Designing an antibody Fv against an Lrp/AsnC ligand binding domain

The site on this Lrp/AsnC ligand binding domain-containing protein from Paracoccaceae poses a mixed chemical problem. Its helices and loops set leucines and other nonpolar side chains beside glutamates and lysines, so a binder must cover greasy surface without burying unpaired charges. All structures and binding effects here are computed estimates, and none has been tested by experiment.

Target: MTNLVFVQLRCRPGTTYKVAEQILLKEVHSELYSTSGDYDLIMKLYVPEGEDTGKFINGILADVTELERSLTTMTFKAF

Starting Fv: VH: DVKLQESGGGSVKLGGSLKLSCVVSGFTFSEHFMSWVRQTPEKRLELVAVITFLLNKTYYPDNVKGRFTISRDNAENTLYLQMSSLKSEDTALYYCARGDQFQPGFAYWGQGTSVTVSS VL: DIQLTQSPASLAVSLGQRATISCRASQSVSLASYYLLHWYQHKPGQPPKLLIKYASELVSGVPARFSGSGSGTDFTLNIHPVEEEDTATYYCQHSYKLPYTFGGGTKLEIK

Co-folded model of the target and the binder:
Amino acid sequence: MTNLVFVQLRCRPGTTYKVAEQILLKEVHSELYSTSGDYDLIMKLYVPEGEDTGKFINGILADVTELERSLTTMTFKAF
Amino acid sequence: DVKLQESGGGSVKLGGSLKLSCVVSGFTFSEHFMSWVRQTPEKRLELVAVITFLLNKTYYPDNVKGRFTISRDNAENTLYLQMSSLKSEDTALYYCARGDQFQPGFAYWGQGTSVTVSS
Amino acid sequence: DIQLTQSPASLAVSLGQRATISCRASQSVSLASYYLLHWYQHKPGQPPKLLIKYASELVSGVPARFSGSGSGTDFTLNIHPVEEEDTATYYCQHSYKLPYTFGGGTKLEIK
Repeated sequence: MTNLVFVQLRCRPGTTYKVAEQILLKEVHSELYSTSGDYDLIMKLYVPEGEDTGKFINGILADVTELERSLTTMTFKAF
Repeated sequence: DVKLQESGGGSVKLGGSLKLSCVVSGFTFSEHFMSWVRQTPEKRLELVAVITFLLNKTYYPDNVKGRFTISRDNAENTLYLQMSSLKSEDTALYYCARGDQFQPGFAYWGQGTSVTVSS
Repeated sequence: DIQLTQSPASLAVSLGQRATISCRASQSVSLASYYLLHWYQHKPGQPPKLLIKYASELVSGVPARFSGSGSGTDFTLNIHPVEEEDTATYYCQHSYKLPYTFGGGTKLEIK
């Protein structure tokens, strides 16, 4: 099992850059991209060893305004 | 090669104005947060201004807010700091620094440009 | 604003020995278990150089004799063994929230 997760973020219409700047200023993500489809951003994130993944991600996102939904994808094996 | 080159420093009287420039190369300037950080004669380091790249939002600590304006010209790869109502405590070596959107801290700094505010 | 207090203000260490520099934050600078506390080396006539990020992660190209530790509000930079070229002022800096602030600096001299 890896500590790598992907978090997709859905933002209120017209606010993707506002959400992105809030996340960029936290400086905890590995990568952040804007995306097409049902979500507006995807964040690549390494969860520290021994940390509860849900608590970690919620701690990052709790004060992010204009965020409507997040979806966390756990990873298991890298090829 | 990331390079940051400050200029525009000099001596200026209390209450005066001065505009600093920082020309950059070796990276896509329009995709990075940029900052000014100064070192006082007492060797303290202080963040002076930040400008974002997506929305061009600016931030200033209270001691310079209203007197300093950070701006950028992405076409000229140049960061600016407009300083006005200068005080003696603004005497410092001013660095241009790059915030890395995927790495913490200030990994890239210029050589600095000196500002002296005298009575 | 978050205040960072460094100690000692200056330190003289014999070549080959250990230098220990402390940084205390006025409030926690952790985002979960990420410690948003970074260390810089500043030599006269040069810009600051980032040494350690996230309290303990060594920046690429920095010698392994530099190490960082700590959590929450209390952080330490260690240099062991100290070499002649380590004469500099060392600063901690947090990026937890704006404004980012620096510690007051610790001047290291090799005696």

H: and L: mark the binder's heavy and light chains, and residues without a prefix belong to the target. Numbering runs sequentially along each chain. Initially, CDR-H1 and CDR-H2 lie against the helical face from Y17 to L25, CDR-H3 follows the stretch from E27 to E31, and CDR-L1 covers V28, P48, F56 and I60. Each mutant is built on and compared with the working design, the best so far.

1. H:T52→K replaces a CDR-H2 threonine that packs against E21 and hydrogen-bonds to it. The mutant ranks lower, with no reliable pose. Lysine complements glutamate in charge, but may be too long for a partner this close.

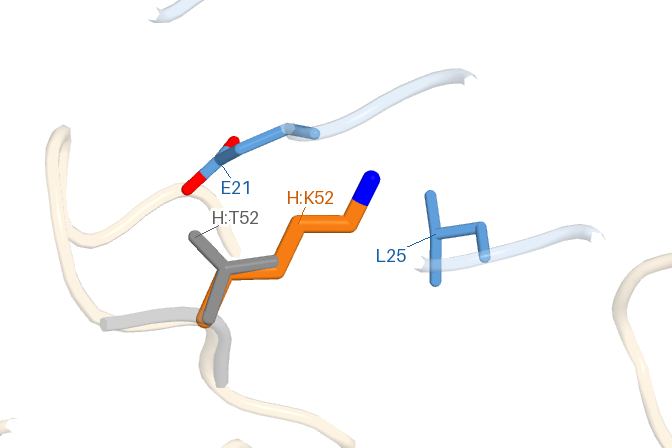
H:T52→K overlaid on the earlier pose near E21 and L25, with the old side chain gray, the new one orange and target residues blue. These views use one predicted model apiece and draw its polar contacts as dashes; the description keeps to bonds found in a majority of the models.

2. H:Q101→W changes a CDR-H3 residue whose backbone hydrogen-bonds to H29. It underperforms in silico, and its placement is uncertain. A backbone bond does not require glutamine, so the trouble may be the indole's bulk or an altered loop shape.

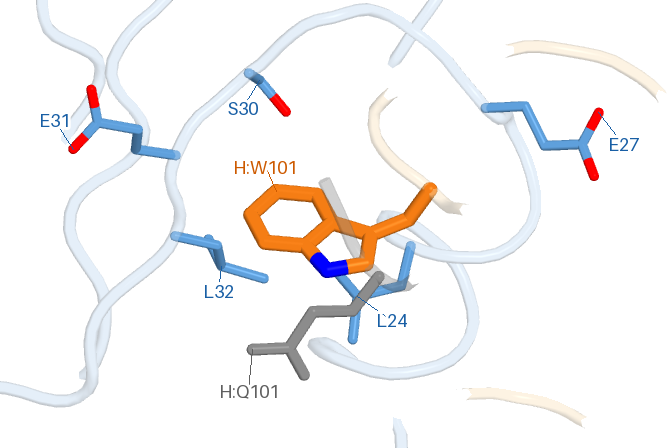
H:Q101→W with L24, E27, S30, E31 and L32.

3. H:P104→R/L:Y100→M replaces a CDR-H3 proline that grazes E27 and a CDR-L3 tyrosine bonded to the L25 backbone. The pair ranks lower and cannot be placed with confidence. Losing either the proline's rigidity or the tyrosine's hydroxyl could be responsible.

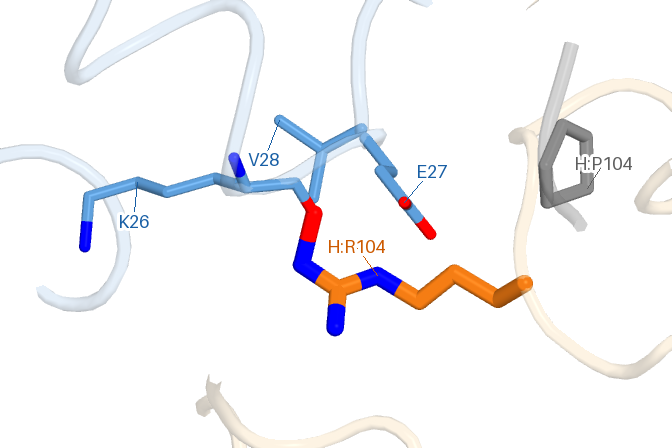
H:P104→R with K26, E27 and V28.

4. H:T52→Y returns to the threonine that bonds to E21. This mutant underperforms, leaving no trustworthy geometry. Lysine and tyrosine can both donate hydrogen bonds, so their shared result suggests that the position needs a short side chain.

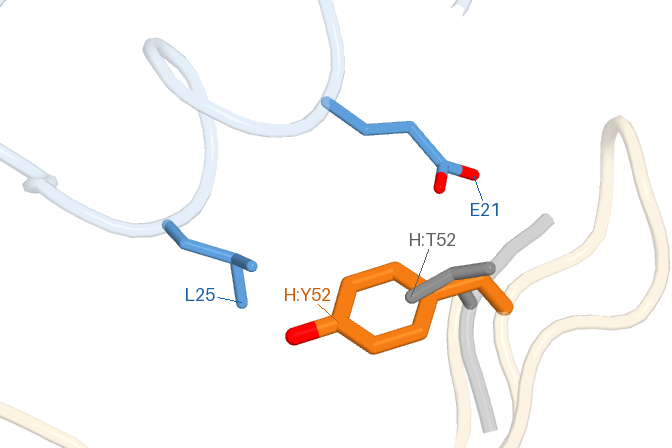
H:T52→Y overlaid on the earlier pose, with E21 and L25.

5. H:F102→V removes the CDR-H3 ring lying across H29, S30 and E31. The ranking is essentially unchanged, and the starting Fv remains the working design. The pose is uncertain, but the result hints that this ring contributes little against a polar stretch.

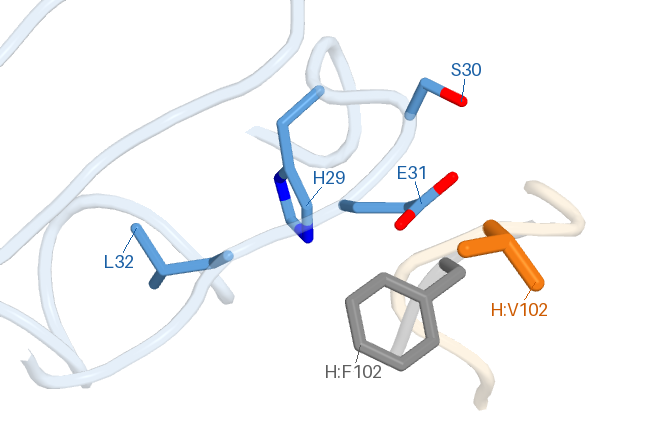
H:F102→V with H29, S30, E31 and L32.

6. H:F33→W/L:Y100→N alters the CDR-H1 phenylalanine resting on L24 and L25, along with the tyrosine bonded to the L25 backbone. The combination ranks lower, without a dependable pose. Tryptophan may crowd the leucines, or asparagine may fall short of the backbone.

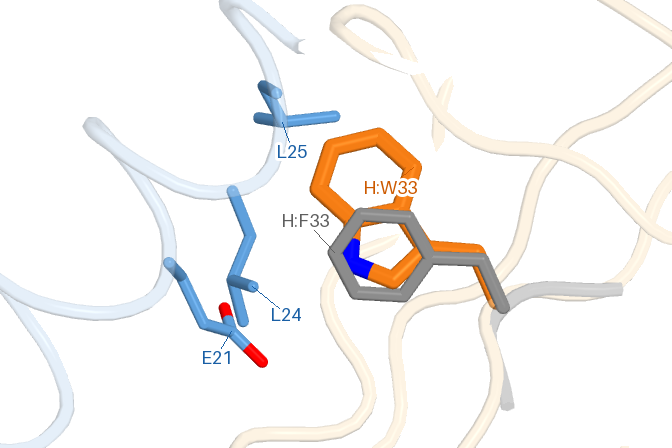
H:F33→W overlaid on the earlier pose, with E21, L24 and L25.

7. H:F102→Y/H:P104→A/L:L31→V changes the ring over H29 to E31, the proline near E27, and a CDR-L1 leucine that contacts V28 and I60. In silico it underperforms, and its contacts are unresolved. A looser CDR-H3 or reduced nonpolar coverage is plausible, but the mutations cannot be separated.

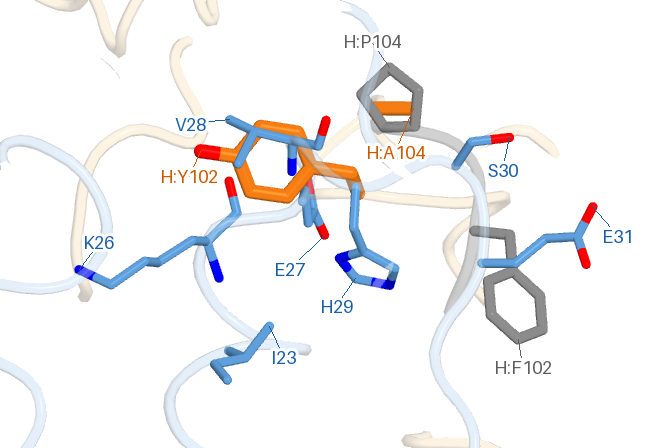
H:F102→Y/H:P104→A overlaid on the earlier pose, with the target segment K26 to E31.

8. L:L36→R replaces a CDR-L1 leucine in contact with V28. The mutant ranks higher and becomes the working design. Arginine hydrogen-bonds to the backbone of K26 and E27, where a helix gives way to a loop. Carbonyls at a helix end often lack partners, which probably makes a guanidinium group welcome. The surrounding contacts shift too: L:A32 gains I60, while L:L31 leaves V28 and I60, and L:Y34 leaves V28.

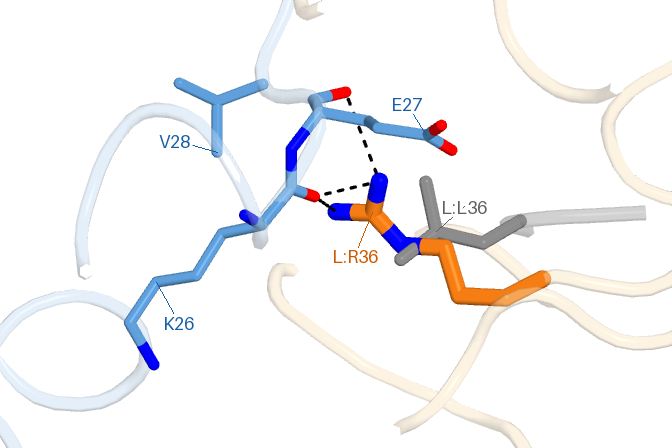
L:L36→R with K26, E27 and V28.

9. H:F102→M/L:R36→E changes the phenylalanine, now only brushing S30, and the arginine bonded to the K26 and E27 backbone. It ranks far lower, with no credible pose. The charge reversal is the likelier culprit, though it is not tested alone: glutamate cannot donate those bonds and would repel E27.

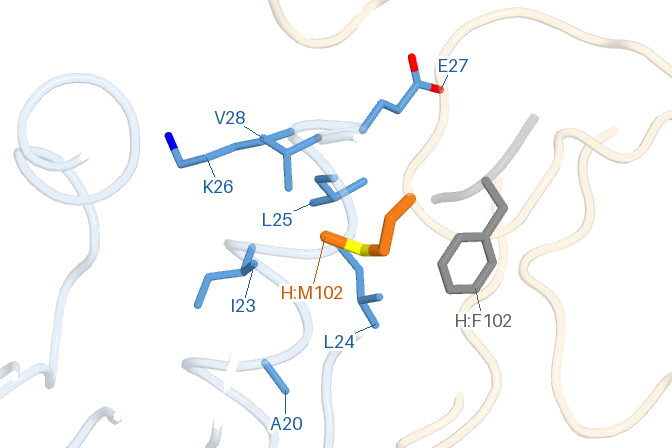
H:F102→M overlaid on the earlier pose, with A20 and the segment I23 to V28.

10. H:L55→A/H:N56→Y alters neighbours in CDR-H2. The leucine lies against Y17, K18 and E21 and bonds to E21 through its backbone, while the asparagine hardly reaches E21. The mutant underperforms and is not reliably placed. Alanine presumably gives up packing that the adjacent tyrosine cannot replace.

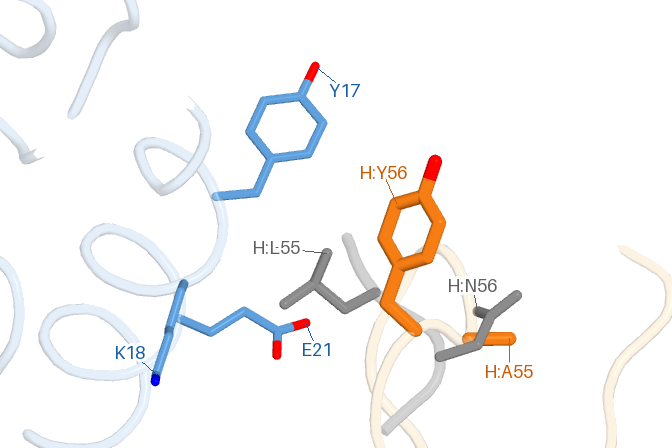
H:L55→A/H:N56→Y overlaid on the earlier pose, with Y17, K18 and E21.

11. H:F33→W/H:L55→R/H:Y59→F changes the ring on L24 and L25, the leucine on Y17, K18 and E21, and a CDR-H2 tyrosine at the edge of L25. This ranks much lower, and the pose is in doubt. Arginine would bring positive charge close to K18, while tryptophan may fit the leucines poorly.

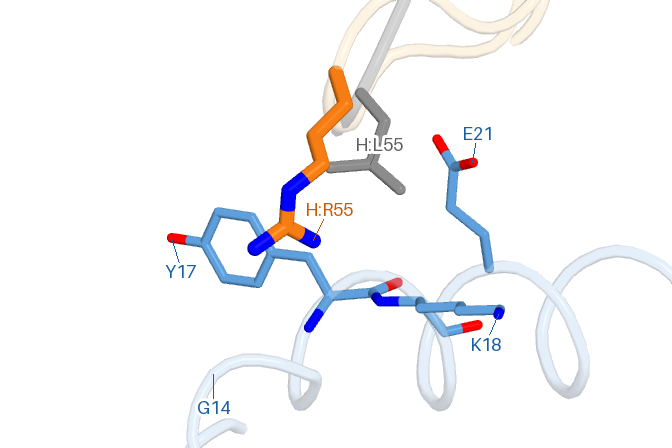
H:L55→R overlaid on the earlier pose, with G14, Y17, K18 and E21.

12. H:F33→M/H:L55→Y again replaces the phenylalanine over L24 and L25 and the leucine over Y17, K18 and E21. It underperforms by a wide margin, with no convincing pose. Both replacements can pack against nonpolar surface, so shape may matter as much as hydrophobicity at one or both positions.

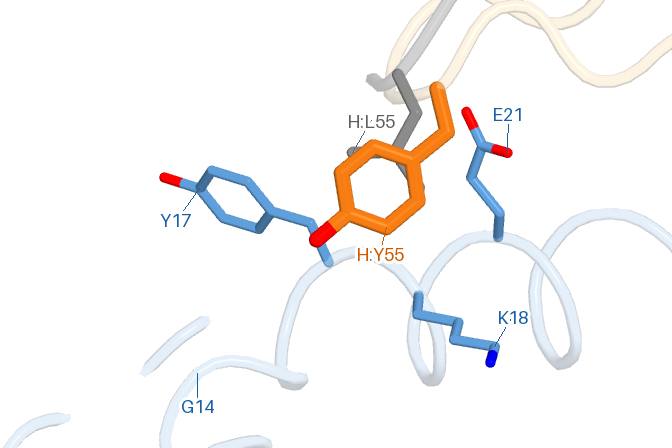
H:L55→Y with G14, Y17, K18 and E21.

13. H:K57→T shortens a CDR-H2 lysine that makes only glancing contact with E21. The mutant outperforms the working design in silico and takes its place. Threonine adds a hydrogen bond to E21, joining H:T52 around that glutamate. A short, well-placed hydroxyl apparently serves better than a flexible cation.

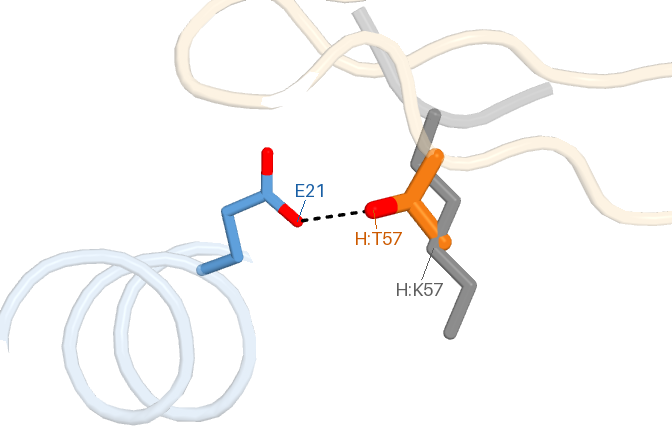
H:K57→T with E21.

14. H:A107→Y/L:E57→T changes residues in CDR-H3 and CDR-L2, neither in sustained contact with the target. The pair ranks higher, and both mutations are carried forward. The new side chains make no lasting contact either. Elsewhere, H:Q103 and L:R36 now pack against E27 and H:P104 against L25, while L:Y54 loses its bond to the E27 backbone. The effect seems indirect, perhaps through CDR-H3 positioning or the removal of negative charge.

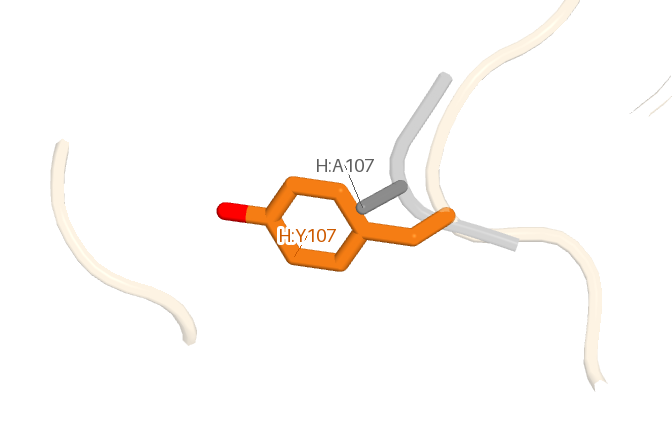
H:A107→Y, with no target residue close enough to be drawn.

15. L:L31→P replaces the CDR-L1 leucine, which by now rests against K26. The mutant ranks far lower. Proline only skims V28 and F56, while L:A32 loses I60 and H:Q103 loses E27. Its constrained backbone probably reshapes the loop, spreading the cost beyond the mutated position.

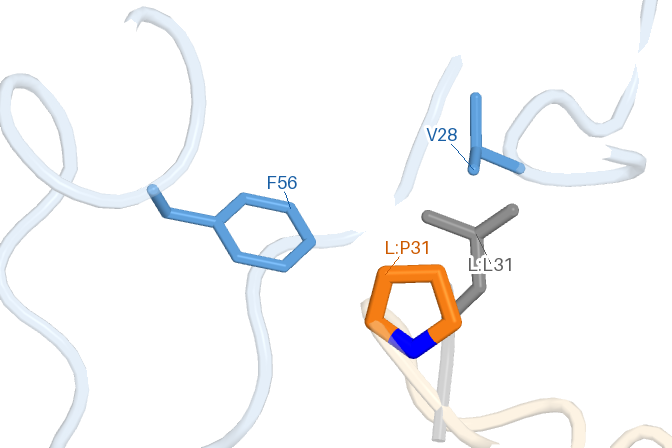
L:L31→P with V28 and F56, the old binder overlaid on the new pose.

16. H:T57→A removes the hydroxyl that bonds to E21. The result is a lower ranking. Alanine scarcely meets E21, and H:Y59 loses its packing on L25, although the H:L54 backbone gains a bond to E21. Since both lysine and alanine trail threonine, the benefit probably comes from the hydroxyl and not merely from removing a long, charged side chain.

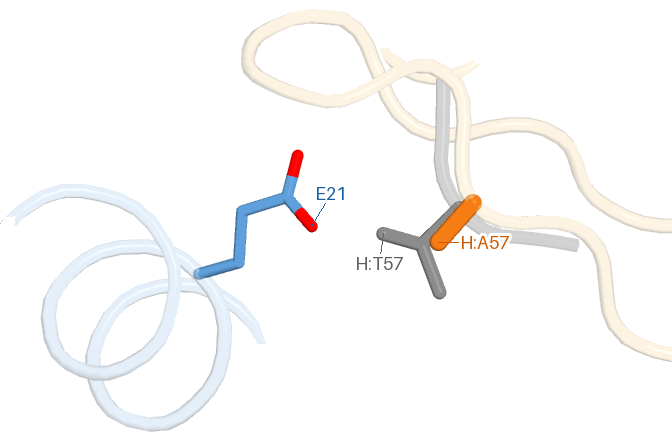
H:T57→A with E21.

17. H:D100→E/L:L31→Y/L:S33→G changes a CDR-H3 aspartate with no persistent target contact, the leucine against K26, and a CDR-L1 serine that touches and hydrogen-bonds to E51. It outperforms the working design in silico, and all three mutations are kept. Tyrosine hydrogen-bonds to K26 and packs on both K26 and V28. Glycine gives up E51 and lightly touches P48 and F56, while the glutamate stays out of steady contact. H:L54 gains A20, and L:R36 loses its packing on E27. The tyrosine offers the most direct explanation, though its share is not isolated.

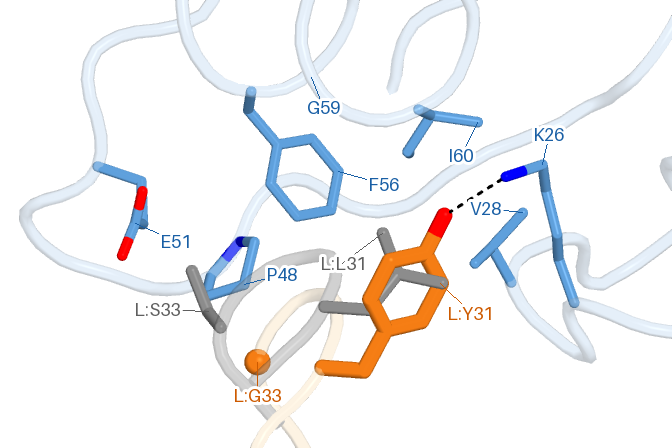
L:L31→Y/L:S33→G with K26, V28, P48, E51, F56 and I60.

18. H:L54→V/H:L55→N/H:F102→G replaces the CDR-H2 leucines that together cover Y17, K18, A20 and E21, plus the phenylalanine, now at the fringe of L24. The mutant ranks much lower. Valine retains only Y17. Asparagine keeps Y17, E21 and the backbone bond but loses K18, and glycine makes no stable contact. Thinner packing on the helix is a likely cause, possibly compounded by a more flexible CDR-H3.

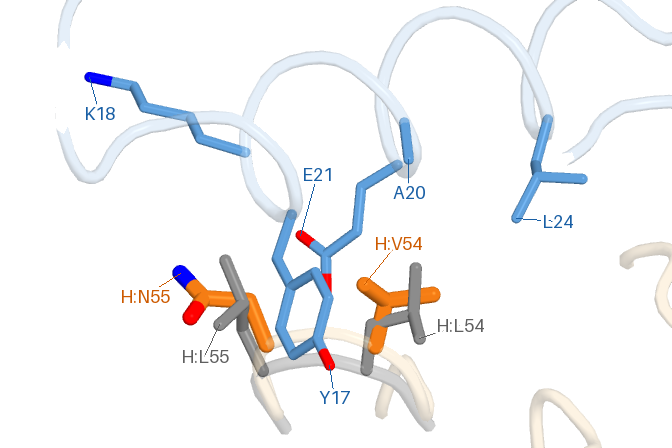
H:L54→V/H:L55→N with Y17, K18, A20, E21 and L24.

The best design overall is mutant 17, which ranks far higher than the start and has a confidently predicted interface. It carries H:K57→T/H:D100→E/H:A107→Y and L:L31→Y/L:S33→G/L:L36→R/L:E57→T.

Final Fv: VH: DVKLQESGGGSVKLGGSLKLSCVVSGFTFSEHFMSWVRQTPEKRLELVAVITFLLNTTYYPDNVKGRFTISRDNAENTLYLQMSSLKSEDTALYYCARGEQFQPGFYYWGQGTSVTVSS VL: DIQLTQSPASLAVSLGQRATISCRASQSVSYAGYYRLHWYQHKPGQPPKLLIKYASTLVSGVPARFSGSGSGTDFTLNIHPVEEEDTATYYCQHSYKLPYTFGGGTKLEIK

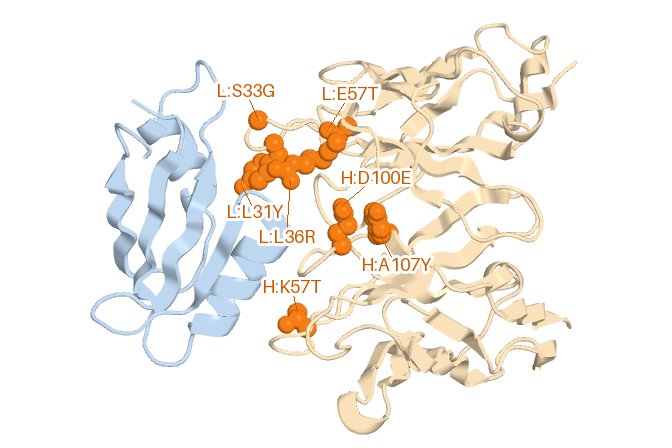
The final complex, with the target pale blue, the binder pale orange and side chains that differ from the start as orange spheres.

On the helical face, the predictions favor close nonpolar packing around a well-satisfied E21. Short hydroxyl side chains at H:52 and H:57 bond to that glutamate, as does the backbone of H:L55. Leucines at H:54 and H:55 cover Y17, K18 and A20. The rings of H:F33, H:F53 and H:Y59 cover L24 and L25, helped by H:P104.

Where the helix ends, the predictions favor a cationic donor at L:36. In the final model this arginine bonds to the K26 and E27 backbone and forms a salt bridge with E27, which also hydrogen-bonds to L:Y54. A polar aromatic at L:31 suits K26 and V28, while the small L:A32 fits against V28, F56 and I60. Contacts with H29 to E31 and with E51 appear dispensable, since the final interface does without them.

The predictions argue against large side chains at H:52, alanine or lysine at H:57, tryptophan at H:101 and proline at L:31. Negative charge at L:36 and replacement of H:F33, H:L54, H:L55, H:P104 or L:Y100 also look unfavorable, though that evidence comes only from combined mutations.